# Designing a minibinder against a Flavobacteriaceae restriction endonuclease

An arginine projects from a helix at this site, with a methionine one turn along. The target is a restriction endonuclease, or possibly one domain of it, from a Flavobacteriaceae bacterium, and the binder has 71 residues.

Target sequence: MSSKSKNKGKSWERDVCMFLSELYNDSFIRVPNSGAYTGGKNEFRKEYLTDEQVKLSRGDIIPPQKFVNFVAECKNYADFPFHQLVSTGRVALLDSWIEQVEADSEEKDTWLLFIKITRKGTFVLYPVSNGLHSLARGVRYKEYWFCEMQYFFREYKDTCERQWTYSL

Starting binder: MIRVYKTGGDDDEELPNRPSIEIPEENVVKKSLIDQEEYDGKTYDVYSITAKVEDELVPFYLLEEVEEVEE

Nothing here is measured: the complexes are predicted, and each effect on binding is judged by scoring the modelled interface. Each step mutates the template, the best binder so far, and is compared with it.

## Step 1: Glu37→Phe, Tyr61→Arg, Val69→Met

Q: Binder Glu37 forms salt bridges with target Lys10, Arg14 and Arg30. Tyr61 lies against target Arg14 and Met18 and hydrogen-bonds to Asp15, while Val69 has no steady partner. What follows from mutating all three?

A: Predicted affinity falls sharply, and the template stays. The binder shifts, and Met69 reaches target Gly40 and Lys41. Losing the salt bridges while placing Arg61 beside the positive target Arg14 probably costs more than that gains.

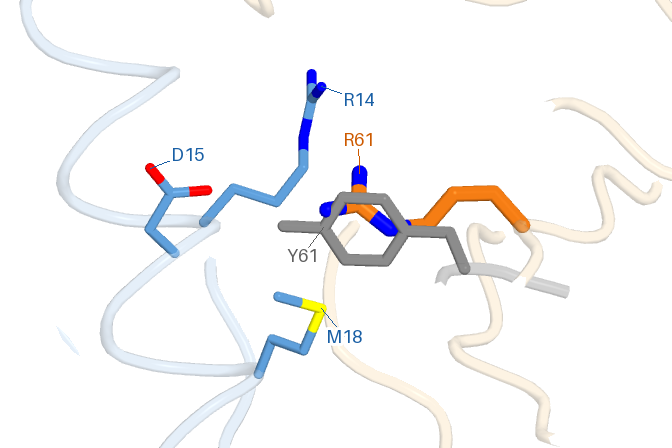
Tyr61→Arg near target Arg14, Asp15 and Met18, with the old side chain gray, the new one orange and target residues blue. Here and below, any dashes link polar atoms that lie close in one sampled model; a bond that most other predictions lack is treated as absent in the text.

## Step 2: Ile34→Leu, Glu37→Val, Thr43→Ile

Q: Binder Ile34 touches target Arg14 and Cys17 and pairs its backbone with Arg30. Glu37 holds its salt bridges, and Thr43 has no lasting contact. How do these replacements fare?

A: They are far inferior by the score and are dropped. Leu34 keeps its contacts and adds target Met18, but Val37 only grazes Arg14. The missing negative charge is again a likely cause.

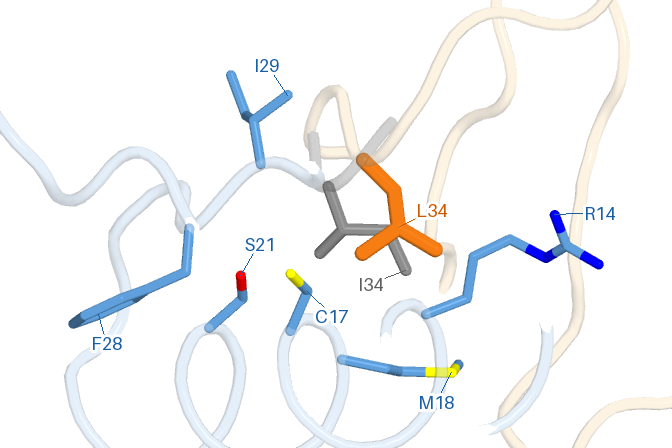
Ile34→Leu near target Arg14, Cys17 and Met18.

## Step 3: Tyr61→Phe

Q: The hydroxyl of binder Tyr61 can bond to target Asp15. What happens without it?

A: The score is about level, so the template stands. Phe61 loses the hydrogen bond but still covers target Arg14 and Met18, suggesting that the ring matters more than the hydroxyl.

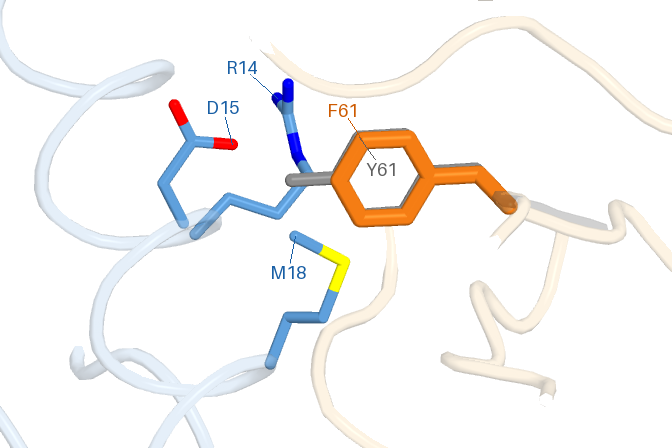
Tyr61→Phe beside target Arg14, Asp15 and Met18.

## Step 4: Asp12→Glu, Leu15→Tyr, Val46→Met

Q: Binder Asp12 contacts target Lys4 and Asn7, Leu15 rests on target Arg14, and Val46 skims it. What do larger side chains do?

A: The modelled interface deteriorates, and none is kept. Glu12 gains a salt bridge to target Lys4 and Met46 reaches Arg14. However, Tyr15 hardly meets that arginine and binder Asp35 stops packing against it, which may outweigh the gains.

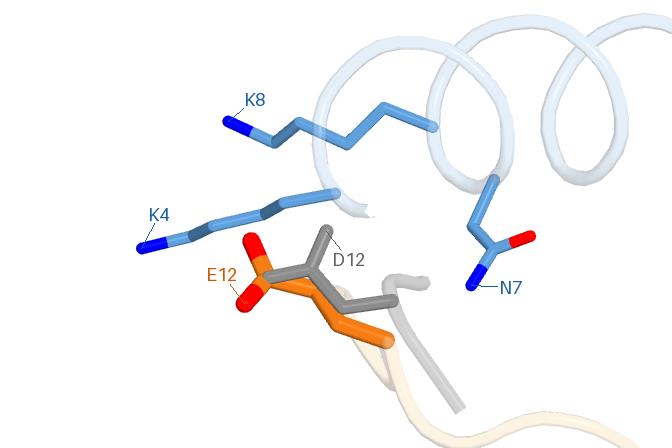
Asp12→Glu near target Lys4, Asn7 and Lys8.

## Step 5: Ile34→Leu, Thr50→Pro, Glu68→Asp

Q: Binder Ile34 sits on target Arg14 and Cys17, Thr50 hydrogen-bonds to target Glu22, and Glu68 brushes target Lys41. What is the effect of this set?

A: It is computed to be unfavorable and is discarded. Leu34 trades target Arg14 for Met18, while Pro50 and Asp68 find no steady partner. Proline removes a hydrogen bond and may also distort its strand.

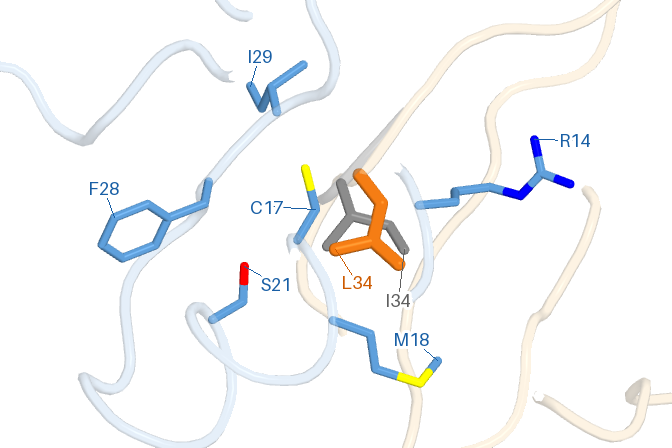
Ile34→Leu with target Arg14, Cys17 and Met18.

## Step 6: Asp11→Asn, Glu37→Asp, Ser48→Ala

Q: Binder Asp11 touches target Ser11 and pairs with Lys116, but lies near the like-charged Asp15. Glu37 bridges to target Lys10, Arg14 and Arg30, and Ser48 contacts target Met18 and Glu22. How does this combination compare?

A: Predicted affinity rises, and all three enter the template. Asp37 holds target Lys10 and Arg14, Ala48 stays on Met18, and binder Asp10 takes over the bridge to Lys116. Asn11 makes little contact but may relieve repulsion. No single mutation can be credited.

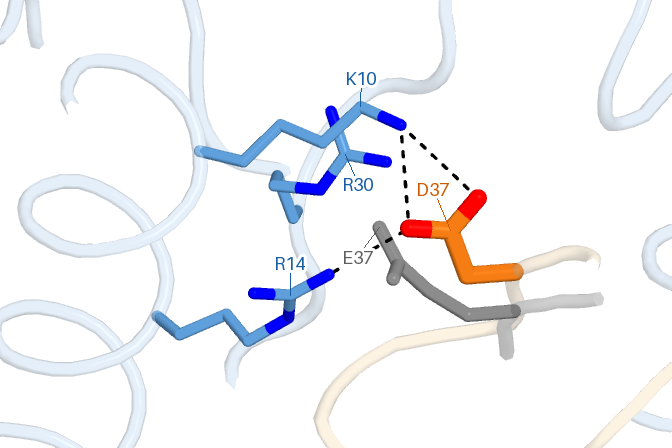
Glu37→Asp among target Lys10, Arg14 and Arg30.

## Step 7: Pro59→Gln

Q: Binder Pro59 leans on target Met18. What does glutamine do there?

A: It makes no clear difference to the score and is not adopted. Gln59 also meets target Met18, so this contact seems not to require proline.

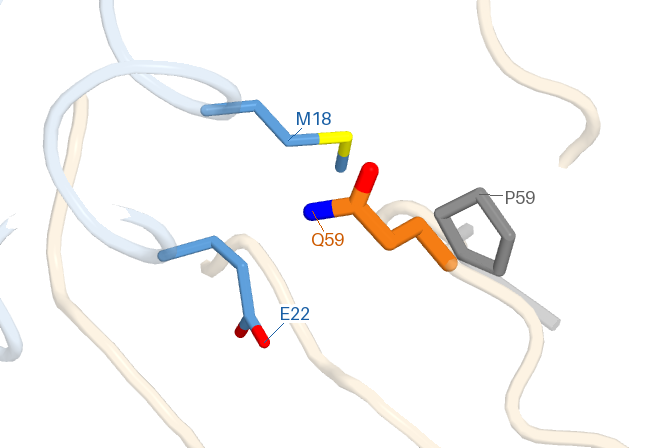
Pro59→Gln near target Met18 and Glu22.

## Step 8: Ser32→Phe

Q: Binder Ser32 only just reaches target Ser21, Asp26 and Ser27. How does an aromatic ring compare?

A: The modelled interface improves, and Phe32 joins the template. It settles against target Ser21, Asn25 and Asp26, where a helix gives way to a loop. The broad ring probably covers surface that serine leaves open.

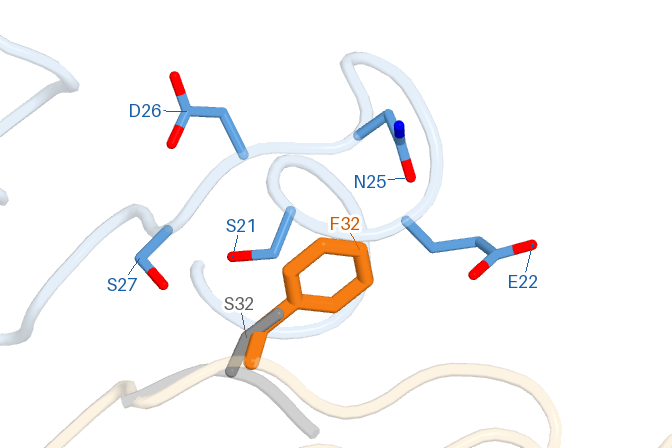
Ser32→Phe beside target Ser21, Asn25, Asp26 and Ser27.

## Step 9: Phe32→Ile, Gln36→Glu, Ala48→Tyr

Q: Binder Phe32 covers target Ser21, Asn25 and Asp26. Gln36 touches target Phe44 and hydrogen-bonds to Arg45, and Ala48 sits on target Met18. What comes of replacing them?

A: The set is expected to hurt, so the template holds. Ile32 lies on target Ser21 and Ser27, and Glu36 loses glutamine's partners. Tyr48 bonds to target Glu22, but binder Lys30, Thr50 and Pro59 lose contacts, perhaps through crowding.

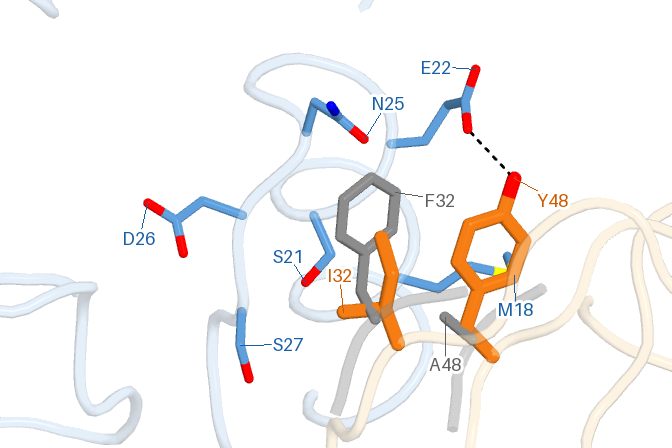
Phe32→Ile and Ala48→Tyr near target Met18, Ser21, Glu22 and Ser27.

## Step 10: Phe32→Leu, Tyr39→Ser, Asp45→Thr

Q: Binder Phe32 lies on target Ser21, Asn25 and Asp26, Tyr39 hydrogen-bonds to target Arg14, and Asp45 to target Tyr48. Where do these mutations leave the design?

A: It is inferior by the score and is set aside. Leu32 and Thr45 keep their partners, but Ser39 and binder Ile34 lose target Arg14. A looser hold on that arginine is a plausible cause.

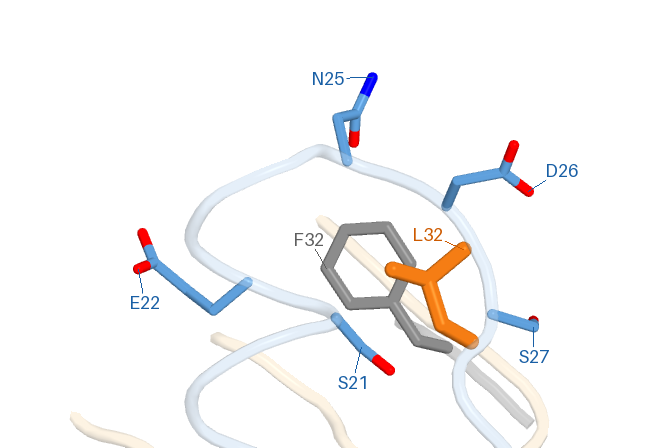
Phe32→Leu against target Ser21, Asn25 and Asp26.

## Step 11: Thr43→Ile

Q: Binder Thr43 now touches target Phe44. What does isoleucine change?

A: Predicted affinity barely moves, and threonine stays. Ile43 makes no steady contact, so this one appears dispensable.

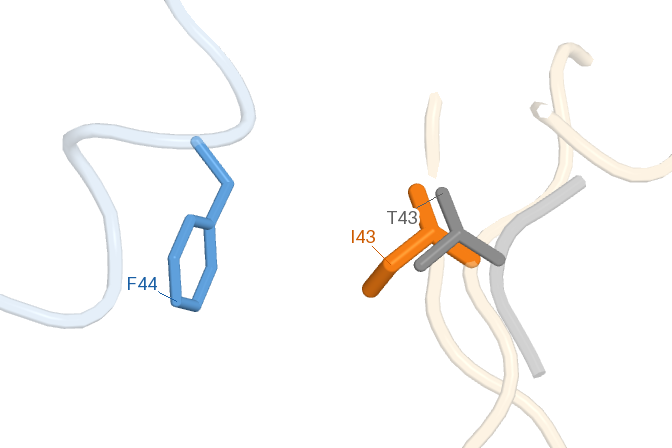
Thr43→Ile near target Phe44.

## Step 12: Leu15→Glu, Asp35→Pro, Ala48→Gly

Q: Binder Leu15 rests on target Arg14, Asp35 bridges to target Arg14, Arg30 and Arg45, and Ala48 meets target Met18. What do these substitutions bring?

A: The design is far inferior by the score and is dropped. No reliable pose emerges, so contacts cannot explain the result. Proline removes a central charge and, like glycine, may destabilize its strand.

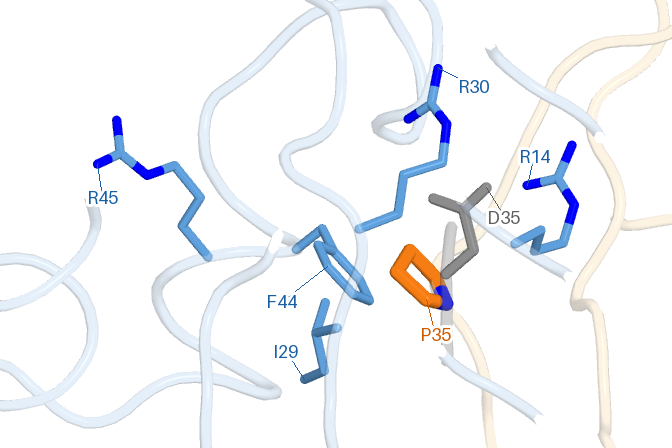
Asp35→Pro with target Arg14, Arg30 and Arg45.

## Step 13: Asn11→Glu

Q: The backbone of binder Asn11 hydrogen-bonds to target Ser11. What if this position carries a negative charge again?

A: The change is computed to be neutral and is not kept. Glu11 reaches target Lys8, Asn76 and Lys116, while binder Gly9 loses its bond to that last lysine. The loop may simply exchange comparable contacts.

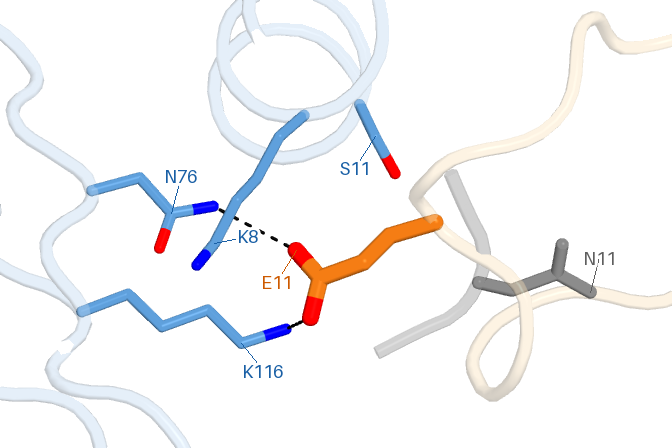
Asn11→Glu near target Lys8, Ser11, Asn76 and Lys116.

## Step 14: Asp12→Ser, Leu15→Ile, Leu33→Ile

Q: Binder Asp12 now skims target Lys4, Asn7 and Lys8, and Leu15 touches target Arg14. Leu33 meets target Tyr48, with its backbone bonded to Ser27. How does this trio do?

A: The modelled interface holds about steady, leaving the template unchanged. Ser12 engages the same target residues more closely, and both isoleucines keep leucine's contacts, with Ile33 adding target Phe44. Similar side chains seem to do similar work at 15 and 33.

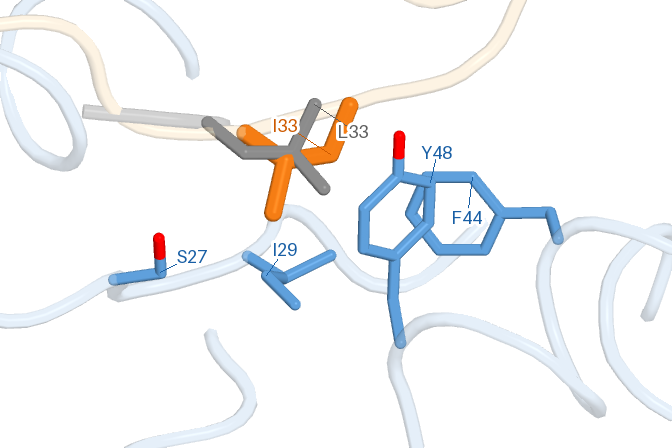
Leu33→Ile beside target Ser27, Phe44 and Tyr48.

## Step 15: Gly8→Trp, Phe32→Met, Tyr61→His

Q: Binder Gly8 grazes target Asp15, Phe32 covers target Ser21, Asn25 and Asp26, and Tyr61 spans target Arg14, Asp15 and Met18. What is the result?

A: Predicted affinity falls steeply, and the template remains. Trp8 finds no partner, and Met32 adds target Glu22. His61 retains only target Arg14, so its smaller, more polar ring may leave Met18 poorly covered.

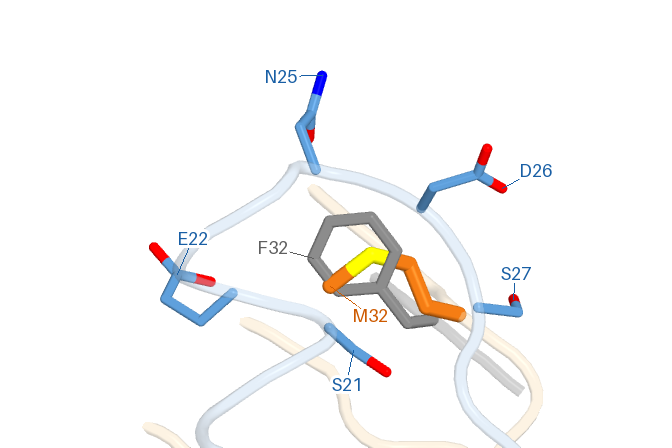
Phe32→Met near target Ser21, Glu22, Asn25 and Asp26.

## Step 16: Asn11→Gln, Glu14→Thr, Phe32→Asn

Q: Binder Asn11 bonds to target Ser11, Glu14 pairs with target Lys10, and Phe32 lies on target Ser21, Asn25 and Asp26. How do these polar replacements compare?

A: They are computed to be strongly unfavorable, and none is retained. Gln11 and Thr14 lose their partners, while Asn32 bonds to the backbone of target Ser21 but leaves Asn25. The lost salt bridge and ring probably both contribute.

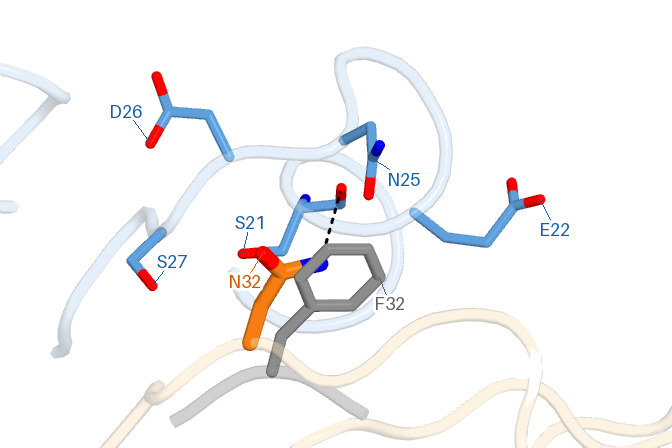
Phe32→Asn near target Ser21, Asn25 and Asp26.

## Step 17: Gly9→His, Asp35→Glu, Tyr61→His

Q: Binder Gly9 bonds through its backbone to target Lys116, Asp35 bridges to target Arg14, Arg30 and Arg45, and Tyr61 spans target Arg14, Asp15 and Met18. What happens on mutating them?

A: The modelled interface deteriorates greatly, so the template stays. His9 loses target Lys116, Glu35 loses Arg45, and His61 again gives up Asp15 and Met18. Any of these losses could be responsible.

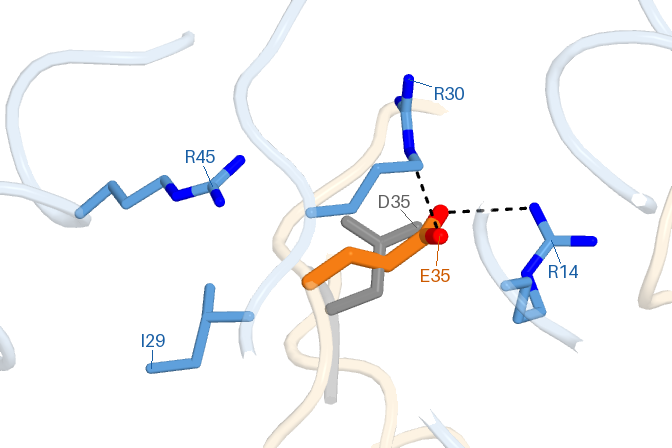
Asp35→Glu among target Arg14, Arg30 and Arg45.

## Step 18: Pro59→Gln

Q: Binder Pro59 still touches target Met18. How does glutamine fare with Phe32 in place?

A: Predicted affinity is again much the same, and proline stays. Gln59 preserves the contact, suggesting a tolerant position.

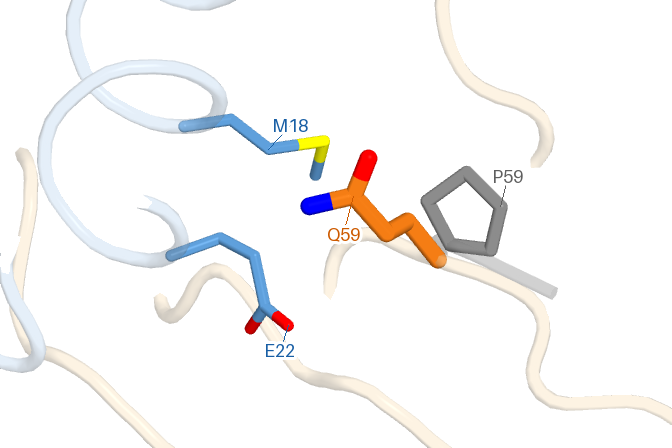
Pro59→Gln beside target Met18 and Glu22.

## The final design

The best design carries Asp11→Asn, Ser32→Phe, Glu37→Asp and Ser48→Ala. It is far superior to the start by the score, and its interface is predicted with confidence.

Final binder: MIRVYKTGGDNDEELPNRPSIEIPEENVVKKFLIDQDEYDGKTYDVYAITAKVEDELVPFYLLEEVEEVEE

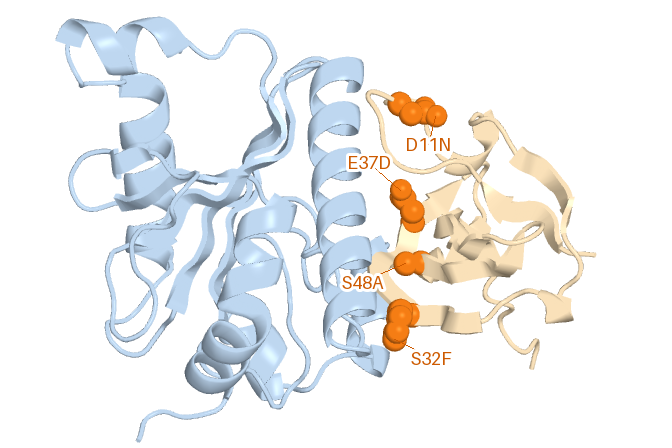
The whole final complex, with the target pale blue, the binder pale orange and side chains that differ from the start as orange spheres.

## What this target wants

The predictions favor a binder strand that pairs with the target backbone through residues 33 and 34 and presents acids to the basic patch of target Lys10, Arg14, Arg30 and Arg45. Binder Asp35 and an acid at 37 serve that patch, supported by Glu14 and Tyr39, while Gln36 holds target Phe44 and Arg45.

They also favor phenylalanine at binder position 32, the only gain traced to a single mutation, and tyrosine or phenylalanine at 61 over target Arg14 and Met18. Isoleucine at 34 and alanine at 48 suit the same target helix. Binder positions 43 and 59 each tolerate the alternative tried, and 11 accepts glutamate.

The predictions argue against hydrophobic residues at binder position 37, arginine or histidine at 61, non-aromatic replacements at 32, and proline at 35 or 50. These warnings come from combined mutations, so each one's individual cost remains uncertain.